Interviewer: The starting design is an antibody Fv against a bacterial HicB-like antitoxin domain-containing protein.

The target sequence is: MKRPERYAYPAVFTTDGSGWEVVFPDLENCFTAAESLEEAILEAEGVLEDCLYFREVQKDLIPPPTPLGRLAAPEGGLVQLVVADMPPVRRAWSRKAVKKTLTIPAWMEEELKKRDDVNVSAILQEALQQKLNLRAPVL

The Fv, numbered sequentially along each chain, is: VH: QITLKESGPTLVKPTQTLTLTCTFSGFSSFLDLLLVSWIRQPPGKALEWLASITRLGYKFNNPSLKSRLTVTKDTSKNQVVLTMTNMDPVDTATYYCARAEKSRYQEWVFDVWGQGTLVTVSS VL: DIQMTQSPSSLSTSVGDRVTITCRASQGVVEGLAWYQQKPGKAPKLLIYAADNLESGVASRFSGSGSGTDFTFTISSLQPEDVATYFCQQSYSYLLTFGQGTKLEIK

Backbone model:
């Protein structure tokens, strides 16, 4: 069966005044939180992508979305559709590790030898993601 | 520094209901206690996840035990409460509460654990 | 559910030896795997997250590797204080599951 390019699912946003939680009623354990509503909306997009990608990879059931009109907003909160555009997500997660040969100054190598808590590969990947403005893959 | 401590009975008879309380302290932000989980370990056996609850009360349970489990939160007391019905000797285990932290790789790991409480189920 | 199977179930070796423990997931978990150390009577302690990242304060003799379904935990040179049970946890699925553990002893 061909996977959809896009999904849209309702999310329920709840607050106690100090922060926000976001839950997708149709997707078990698909939730996130943020200290502000604006952050929660952005986090909701990311977590929906992650939850759907994981289910696609595991070949788990992806239930159909509940229509927005059947959901009631909690007191002080809201209900909103969230869209996931899946081809970029699938490409980001399908990348295999590629060996890159690099040079660093000798003094930097000597400092690395003094440490036992530095993962050079992970640091490089994080720095490249930030520089290239890429979204981190779901683990 | 976040700390968690389990409390409740250490001996329960078969068919009785177990109630355990996890008391937490030392948190400073909304995200410090995003997910609190109950995990048990029968003597000499693997850890088993039981239930989790979010700061604002969203809950999920291990499907194999869901009919027996209730997890609730008392925010005024900084407590999460596990209730497990119809206890049986096979439920004898050390019960832990733990805080799950979301890593920058979007994974859930348990970085803060309570000391655990052994619950024995016997007639 | 994603089942986690560890091998071996127990291991006895000498101080200074290299220790290798494996964990296999019944389904792919990408790199969503954590390793824990548990000493008798104590709560577990997180050692490694995301397959190969050391938790803060954990000695460099501990390492992890793998992706997908097959993961390896290594102690490069066993120390006396490393006697414990070690277990993996898949941290990627919304239904969290743990390996059965590997008891490590010194001869």
């Amino acid at each position: 069966m061909k996977r959809p390019e896009r999904y849209a699912y309702p999310a329920v946003f709840t607050t106690d005044g100090s922060g926000w939680e976001v839950v997708f009623p149709d997707l078990e354990n698909c939730f996130t939180a943020a200290e502000s509503l604006e952050e929660a909306i952005l986090e909701a997009e990311g977590v929906l992508e992650d939850c759907l990608y994981f289910r696609e990879v595991q070949k788990d059931l992806i239930p159909p979305p509940t229509p927005l009109g059947r959901l009631a907003a909690p007191e002080g909160g809201l209900v909103q559709l969230v869209v996931a555009d899946m081809p970029p997500v699938r490409r980001a997660w399908s990348r295999k590790a590629v060996k890159k040969t690099l040079t660093i100054p000798a003094w930097m190598e000597e400092e690395l030898k003094k440490r036992d808590d530095v993962n050079v590969s992970a640091i490089l990947q994080e720095a490249l993601q930030q520089k290239l403005n890429l979204r981190a893959p779901v683990l | 520094q976040i700390t968690l401590k389990e409390s409740g009975p250490t001996l329960v008879k078969p068919t009785q209901t177990l109630t355990l309380t996890c008391t937490f302290s030392g948190f400073s932000s909304f995200l410090d206690l995003l997910l609190v989980s109950w995990i048990r370990q029968p003597p000499g056996k693997a850890l088993e996840w039981l239930a989790s609850i979010t700061r604002l009360g969203y809950k999920f349970n291990n499907p194999s035990l869901k009919s027996r489990l209730t997890v609730t939160k008392d925010t005024s007391k900084n407590q999460v409460v596990l209730t497990m019905t119809n206890m049986d000797p096979v439920d004898t285990a050390t019960y832990y509460c733990a805080r799950a932290e979301k890593s920058r790789y979007q994974e859930w790991v348990f970085d803060v654990w309570g000391q655990g409480t052994l619950v024995t189920v016997s007639s | 559910d994603i089942q986690m199977t560890q091998s071996p179930s127990s291991l006895s070796t000498s101080v200074g030896d290299r220790v290798t423990i494996t964990c296999r997931a019944s389904q792919g978990v990408v790199e969503g795997l954590a390793w824990y150390q548990q000493k008798p009577g104590k709560a577990p302690k997180l050692l490694i997250y995301a397959a190969d990242n050391l938790e803060s304060g954990v000695a460099s003799r501990f390492s992890g590797s793998g992706s997908g379904t097959d993961f390896t935990f290594t102690i490069s040179s066993l120390q006396p204080e490393d006697v414990a049970t070690y277990f993996c946890q898949q941290s990627y699925s919304y239904l969290l599951t743990f390996g059965q553990g590997t008891k490590l002893e010194i001869k």

How does it sit?

Designer: Every structure and outcome here is computed, and none comes from a binding experiment. The heavy-chain loops cover target strands bearing Glu21, Val23, Phe31 and Ala33, with several side chains gathered around Phe31. The light-chain loops meet the target's loop residue Asn29 and its helical residues Phe54, Gln58 and Trp93.

Interviewer: The first mutant is light-chain V29L, in CDR-L1, where valine only grazes target Gln58. What happens?

Designer: Predicted affinity rises, and this becomes the parent sequence, the basis for further swaps and comparisons. Leucine also only grazes Gln58, so the contacts don't explain the gain.

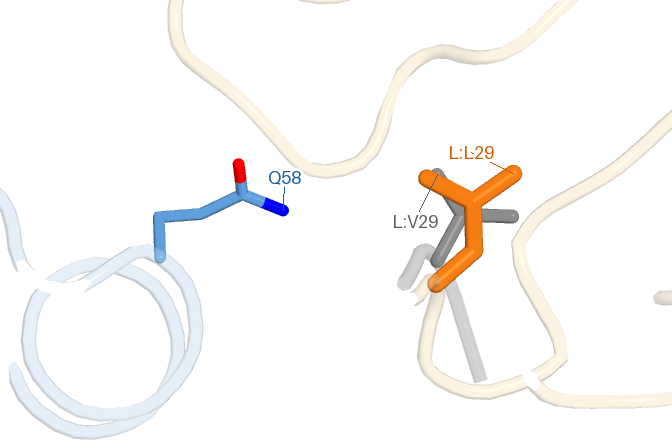
Light-chain V29L is shown near target Gln58, with the old side chain gray, the new one orange and the target blue. Here and below, any dashes link polar atoms that lie close in one sampled model; a bond that most other predictions lack is treated as absent in the text.

Interviewer: What about heavy-chain L34Y + Y58R? The leucine rests on target Phe31 and Ala33; the tyrosine touches target Val23 and Phe31 and hydrogen-bonds to the Asn29 backbone.

Designer: Predicted affinity is about the same, so the parent sequence stays. The new tyrosine keeps leucine's partners and hydrogen-bonds to target Glu21, while arginine retains only Val23. Other heavy-chain contacts with Glu21 disappear, perhaps cancelling the new bond.

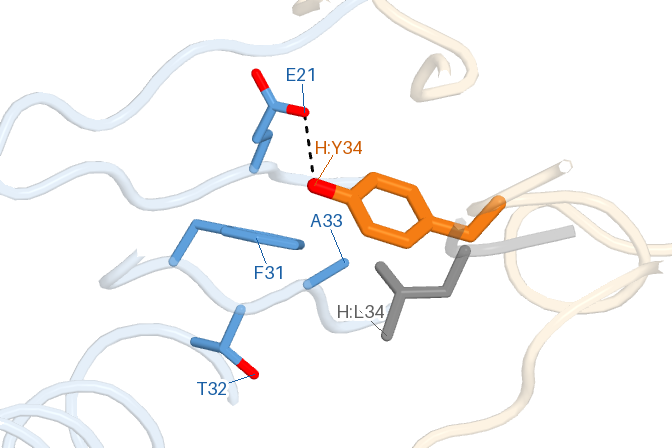
Heavy-chain L34Y is shown with target Glu21, Phe31, Thr32 and Ala33.

Interviewer: Next is heavy-chain L56N + light-chain G32L. The leucine lies against target Thr14, Thr15, Asp16 and Glu21; the glycine has no steady partner.

Designer: The calculation has no real preference, and neither swap is kept. Asparagine adds hydrogen bonds to target Thr14 and the Asp16 backbone, and the new leucine reaches target Phe54. The swaps could each be neutral or could offset one another.

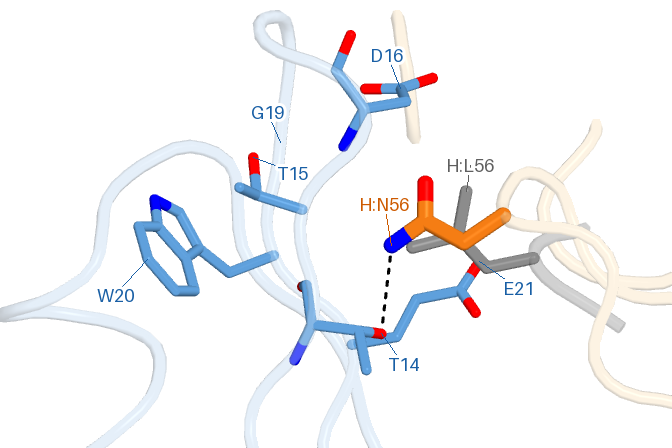
Heavy-chain L56N is shown among target Thr14, Thr15, Asp16 and Glu21.

Interviewer: And heavy-chain F30H + light-chain Y94L? The phenylalanine covers target Ser18 through Glu21, and the tyrosine contacts target Asn29, Arg55 and Asp60.

Designer: Predicted affinity holds level, leaving the parent sequence in place. Histidine finds no lasting contact, leucine meets target Phe31, and the binder shifts. That rearrangement may compensate for the lost aromatic packing.

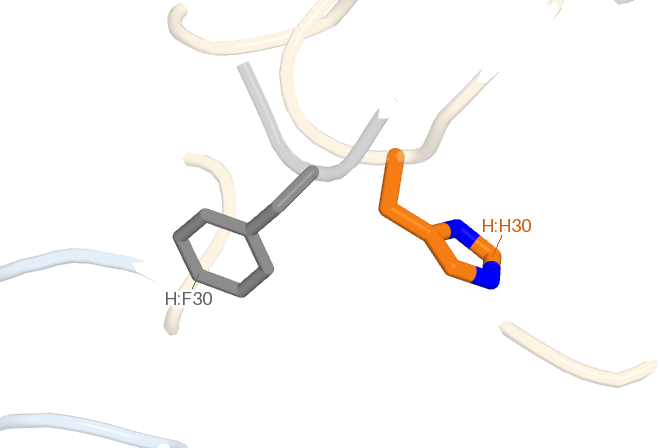
Heavy-chain F30H is shown with the old binder laid onto the new pose.

Interviewer: In light-chain E31I + L95P, the glutamate starts with a salt bridge to target Arg95, and the leucine brushes target Asn29. How does this mutant fare?

Designer: It roughly ties in the calculation and isn't carried forward. Isoleucine settles against target Phe54, while proline has no steady contact. Nonpolar packing may make up for the salt bridge.

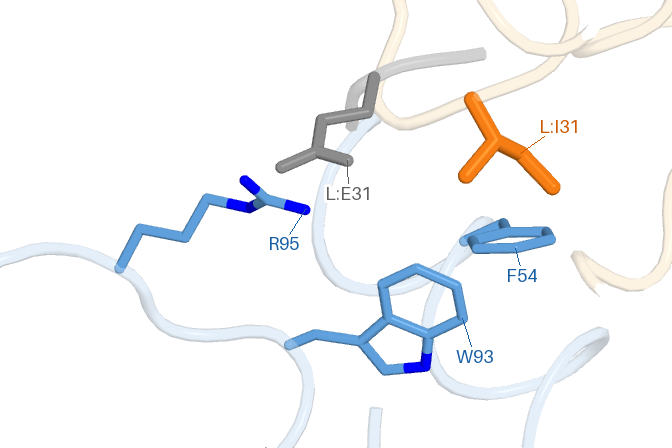
Light-chain E31I is shown with target Phe54, Trp93 and Arg95.

Interviewer: What of heavy-chain Y105L + light-chain Y94F? The first tyrosine touches target Trp93 and Leu139; the second touches target Asn29 and Arg55 and hydrogen-bonds to Asp60.

Designer: Predicted affinity hardly moves, so the parent sequence stands. Leucine loses touch with the target, and phenylalanine, lacking the hydroxyl, keeps only packing against Asn29. The contacts don't reveal why these losses cost so little.

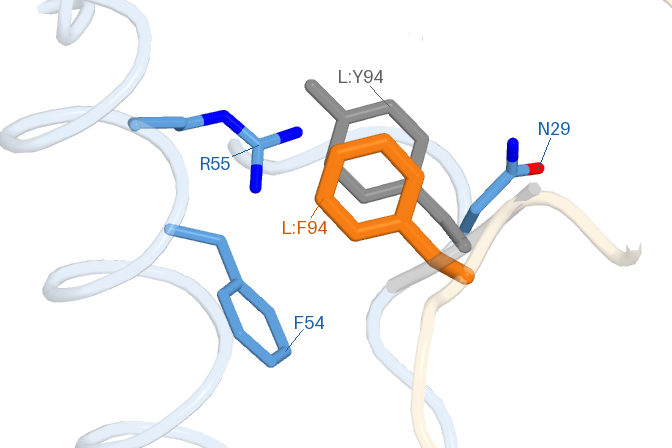
Light-chain Y94F is shown with target Asn29, Phe54 and Arg55, the old binder overlaid on the new pose.

Interviewer: Then comes heavy-chain R104V + light-chain V30D. The arginine leans on target Leu139, and the valine sits among target Tyr53, Val57 and Trp93.

Designer: Predicted affinity falls sharply, and the pair is dropped. The new valine has no steady partner, aspartate only skims Trp93, and the pose moves. A carboxylate is probably costly on that nonpolar patch, though the arginine's loss may contribute.

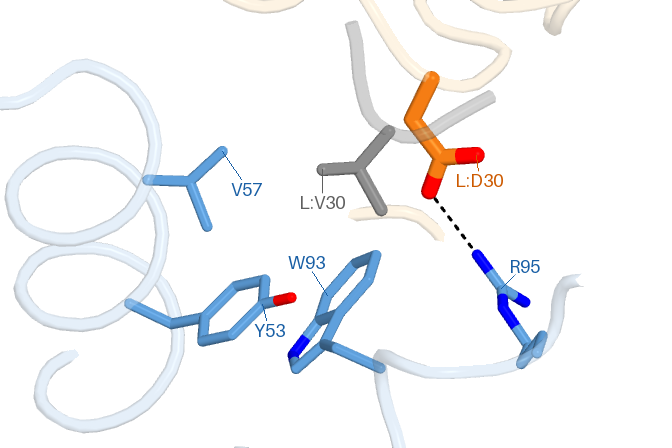
Light-chain V30D is shown with target Tyr53, Val57, Trp93 and Arg95.

Interviewer: How about light-chain L29V + G32L? The leucine is just within reach of target Gln58, and the glycine has no regular contact.

Designer: This mutant is favored by the calculation and becomes the parent sequence. Valine still only grazes Gln58, but the new leucine packs against target Phe54. With the first swap undone, G32L is the sole difference from the start and accounts for the gain over it, probably by covering an aromatic ring that glycine cannot reach.

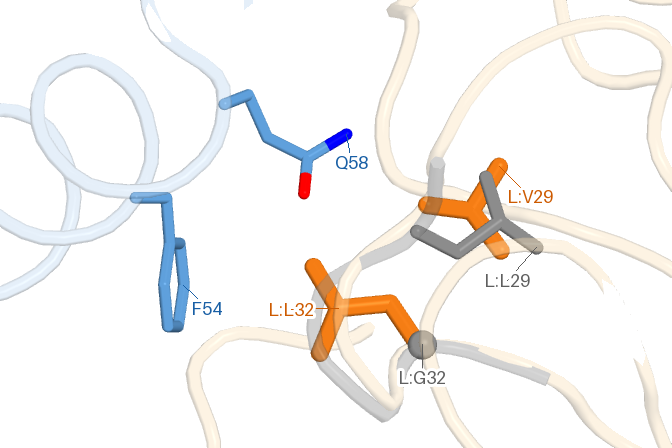
Light-chain L29V + G32L is shown with target Phe54 and Gln58, the old binder overlaid on the new pose.

Interviewer: Heavy-chain W108N replaces a CDR-H3 tryptophan lying against target Phe31. What follows?

Designer: Predicted affinity is essentially unchanged, and tryptophan stays. Asparagine hydrogen-bonds to target Asn29, which may balance the packing lost around Phe31.

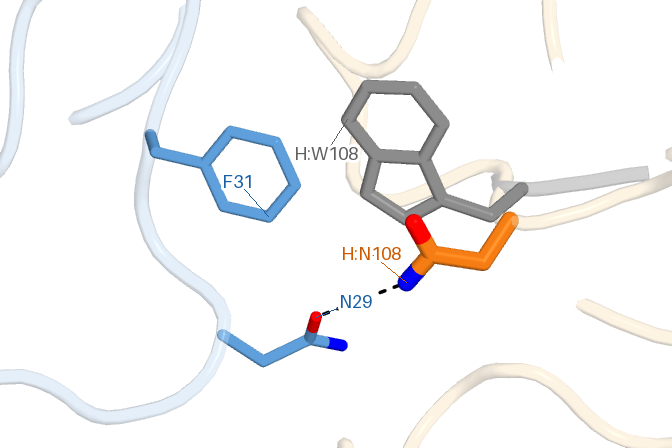
Heavy-chain W108N is shown with target Asn29 and Phe31.

Interviewer: And heavy-chain L56H + Y58Q, in CDR-H2? The leucine spans target Thr14 through Asp16 and Glu21, while the tyrosine covers target Val23.

Designer: The pair is strongly disfavored by the calculation and is set aside. Histidine hydrogen-bonds to Thr14 and Asp16, but glutamine scarcely reaches Val23. The new bonds may not repay the lost nonpolar packing and the cost of stripping water from polar groups. Neither swap can be blamed alone.

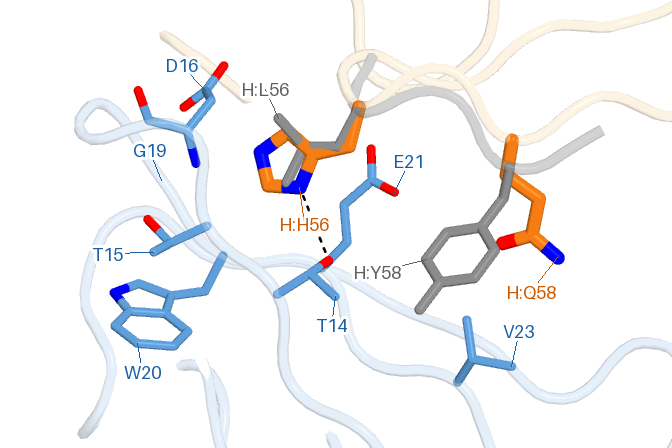
Heavy-chain L56H + Y58Q is shown with target Thr14, Asp16, Glu21 and Val23.

Interviewer: Take heavy-chain T54Q + light-chain S93K. The threonine hydrogen-bonds to target Glu21 and touches Phe31; the serine brushes target Asn29.

Designer: Predicted affinity falls, so neither is kept. Lysine forms a salt bridge with target Asp60, but glutamine merely rests against Glu21, without the hydrogen bond or the Phe31 contact. Losing threonine's compact fit may outweigh the new charge pair, although the effects aren't separated.

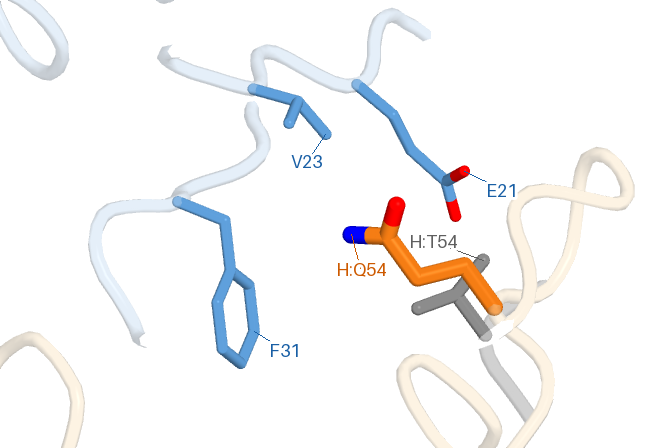
Heavy-chain T54Q is shown with target Glu21, Val23 and Phe31.

Interviewer: What does light-chain E31D do? In this parent sequence, the glutamate hardly reaches target Arg95.

Designer: It makes little difference to predicted affinity and isn't retained. Aspartate only skims target Trp93, so one marginal acidic contact seems to replace another.

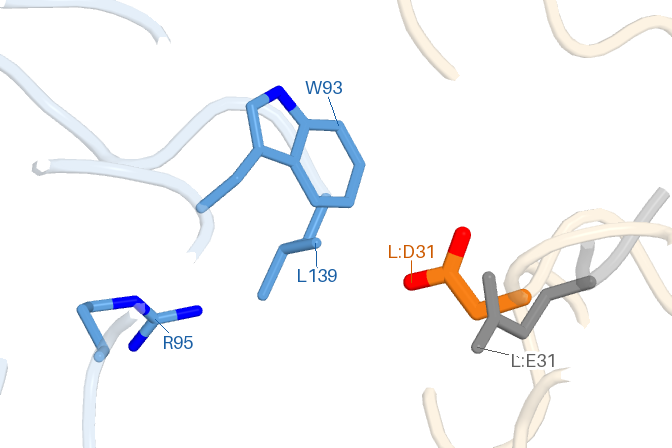
Light-chain E31D is shown with target Trp93, Arg95 and Leu139.

Interviewer: Consider heavy-chain F30V + light-chain Y92F. The phenylalanine lies along target Ser18 through Glu21. The tyrosine touches target Phe54 and Gln58, and hydrogen-bonds to Asp60 and, through its backbone, Asn29.

Designer: The calculation disfavors this mutant, and the parent sequence stays. Valine reaches only Ser18. The new phenylalanine contacts target Phe54, Val57 and Gln58 but makes neither hydrogen bond. Reduced packing, lost bonds or both could be responsible.

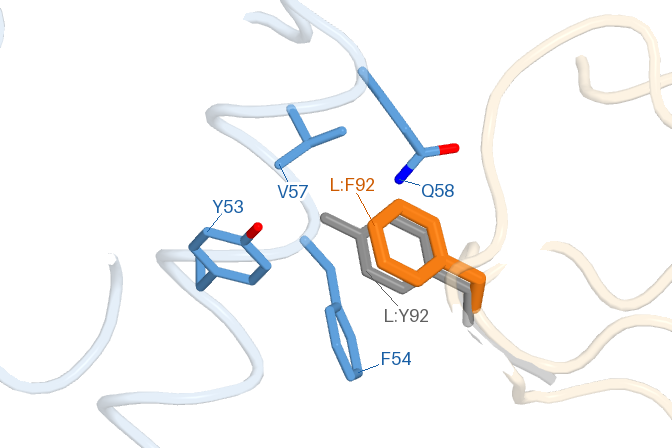
Light-chain Y92F is shown with target Tyr53, Phe54, Val57 and Gln58, the old binder overlaid on the new pose.

Interviewer: What about heavy-chain Y58R alone, where tyrosine rests on target Val23?

Designer: Predicted affinity stays level, and the swap isn't adopted. Arginine also lies against Val23, suggesting that the hydrocarbon part of its side chain can stand in for the ring.

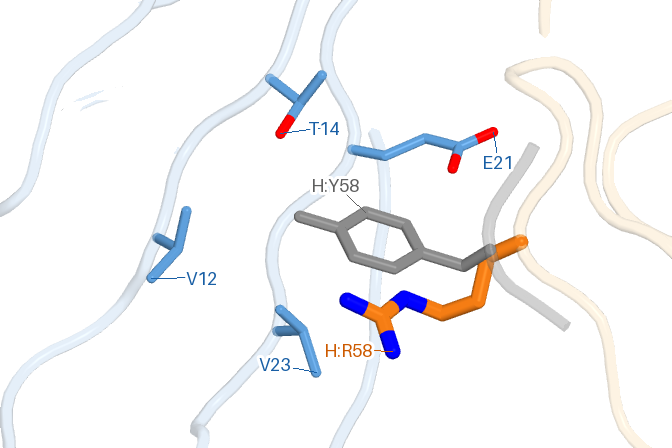
Heavy-chain Y58R is shown with target Val12, Thr14, Glu21 and Val23.

Interviewer: And light-chain E31I + S91Y? The glutamate grazes target Arg95, and the serine's backbone hydrogen-bonds to target Asn29.

Designer: Predicted affinity rises, making this the parent sequence. Isoleucine packs against target Trp93, while tyrosine only brushes Asn29. Elsewhere, heavy-chain Lys102 gains a salt bridge to target Glu43. A nonpolar neighbor plausibly suits Trp93, but the earlier mutant containing E31I is neutral, so the credit belongs to the pair.

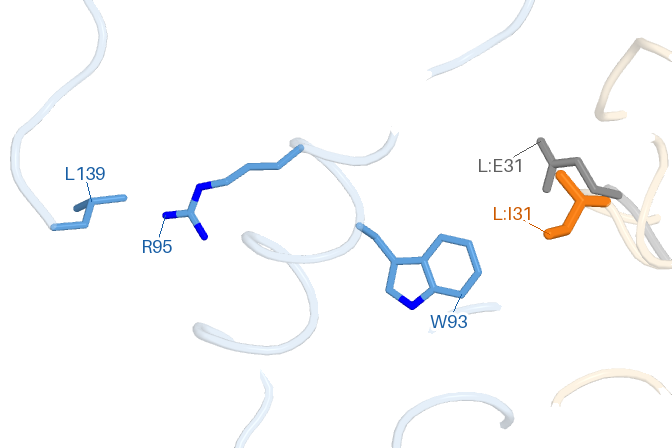
Light-chain E31I is shown with target Trp93, Arg95 and Leu139.

Interviewer: Heavy-chain T54H + light-chain I31M changes the threonine that links target Glu21 and Phe31, and the isoleucine on target Trp93. How does it compare?

Designer: It is disfavored by the calculation and dropped. Histidine touches both of threonine's partners but lacks the Glu21 hydrogen bond; methionine touches target Phe54 and Trp93. Both mutants replacing this threonine lose that bond and fare worse, hinting that it matters, though each carries a second swap.

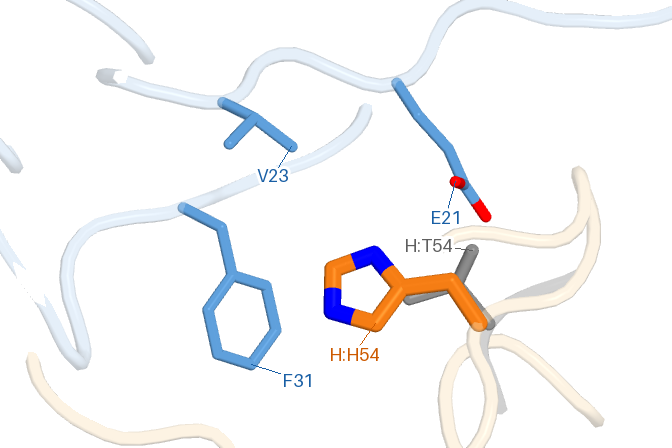
Heavy-chain T54H is shown with target Glu21, Val23 and Phe31.

Interviewer: What happens with light-chain G28I, where glycine makes only glancing contact with target Gln58?

Designer: Predicted affinity falls, so glycine stays. Isoleucine's backbone hydrogen-bonds to Gln58, but light-chain Val30 loses its packing there. A branched residue may restrict a loop shape that glycine allows.

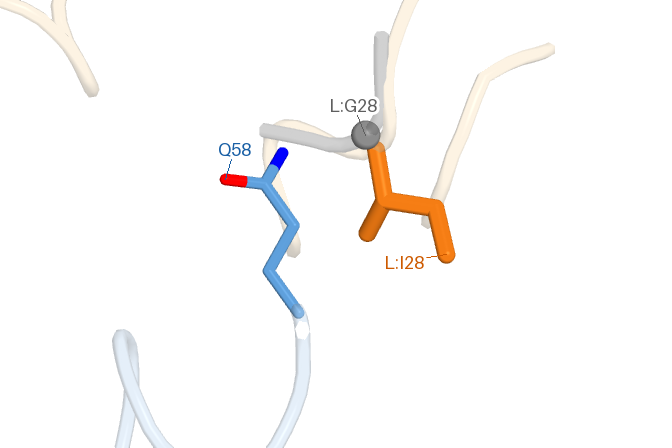
Light-chain G28I is shown near target Gln58.

Interviewer: Which design comes out best overall?

Designer: The one carrying light-chain E31I + G32L + S91Y, with the heavy-chain sequence unchanged. Its predicted affinity is far above the start's, and its interface is modelled with confidence.

Its sequence is: VH: QITLKESGPTLVKPTQTLTLTCTFSGFSSFLDLLLVSWIRQPPGKALEWLASITRLGYKFNNPSLKSRLTVTKDTSKNQVVLTMTNMDPVDTATYYCARAEKSRYQEWVFDVWGQGTLVTVSS VL: DIQMTQSPSSLSTSVGDRVTITCRASQGVVILLAWYQQKPGKAPKLLIYAADNLESGVASRFSGSGSGTDFTFTISSLQPEDVATYFCQQYYSYLLTFGQGTKLEIK

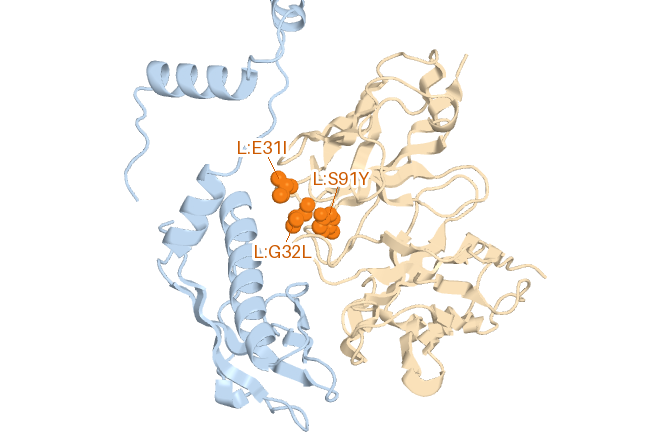
The whole final complex is shown with the target pale blue, the binder pale orange and the side chains that differ from the start as orange spheres.

Interviewer: So what does this target want from a binder?

Designer: The predictions favor nonpolar cover for the target's helical patch of Phe54, Val57 and Trp93, supplied by light-chain Val30, Ile31 and Leu32. The evidence is clearest for Leu32, while Ile31 is favored together with light-chain Tyr91. Nearby, light-chain Tyr92 offers a ring to target Phe54 and a hydroxyl to target Asp60.

On the strands and adjoining loop, they favor packing around a few polar anchors. Heavy-chain Leu34, Leu35, Phe60 and Trp108 surround target Phe31, and heavy-chain Phe30 and Leu56 flank target Glu21. That glutamate hydrogen-bonds to the small side chain of heavy-chain Thr54 and to the CDR-H2 backbone. There is some latitude: heavy-chain position 58 accepts arginine, and 108 accepts asparagine.

The calculation argues against isoleucine in place of light-chain Gly28. With less certainty, because the swaps come in pairs, it also argues against an acid at light-chain 30, larger residues at heavy-chain 54, polar replacements at heavy-chain 56 and 58 together, and shrinking heavy-chain Phe30 while removing the light-chain Tyr92 hydroxyl. Extra hydrogen bonds or salt bridges do not reliably raise predicted affinity when existing packing is lost.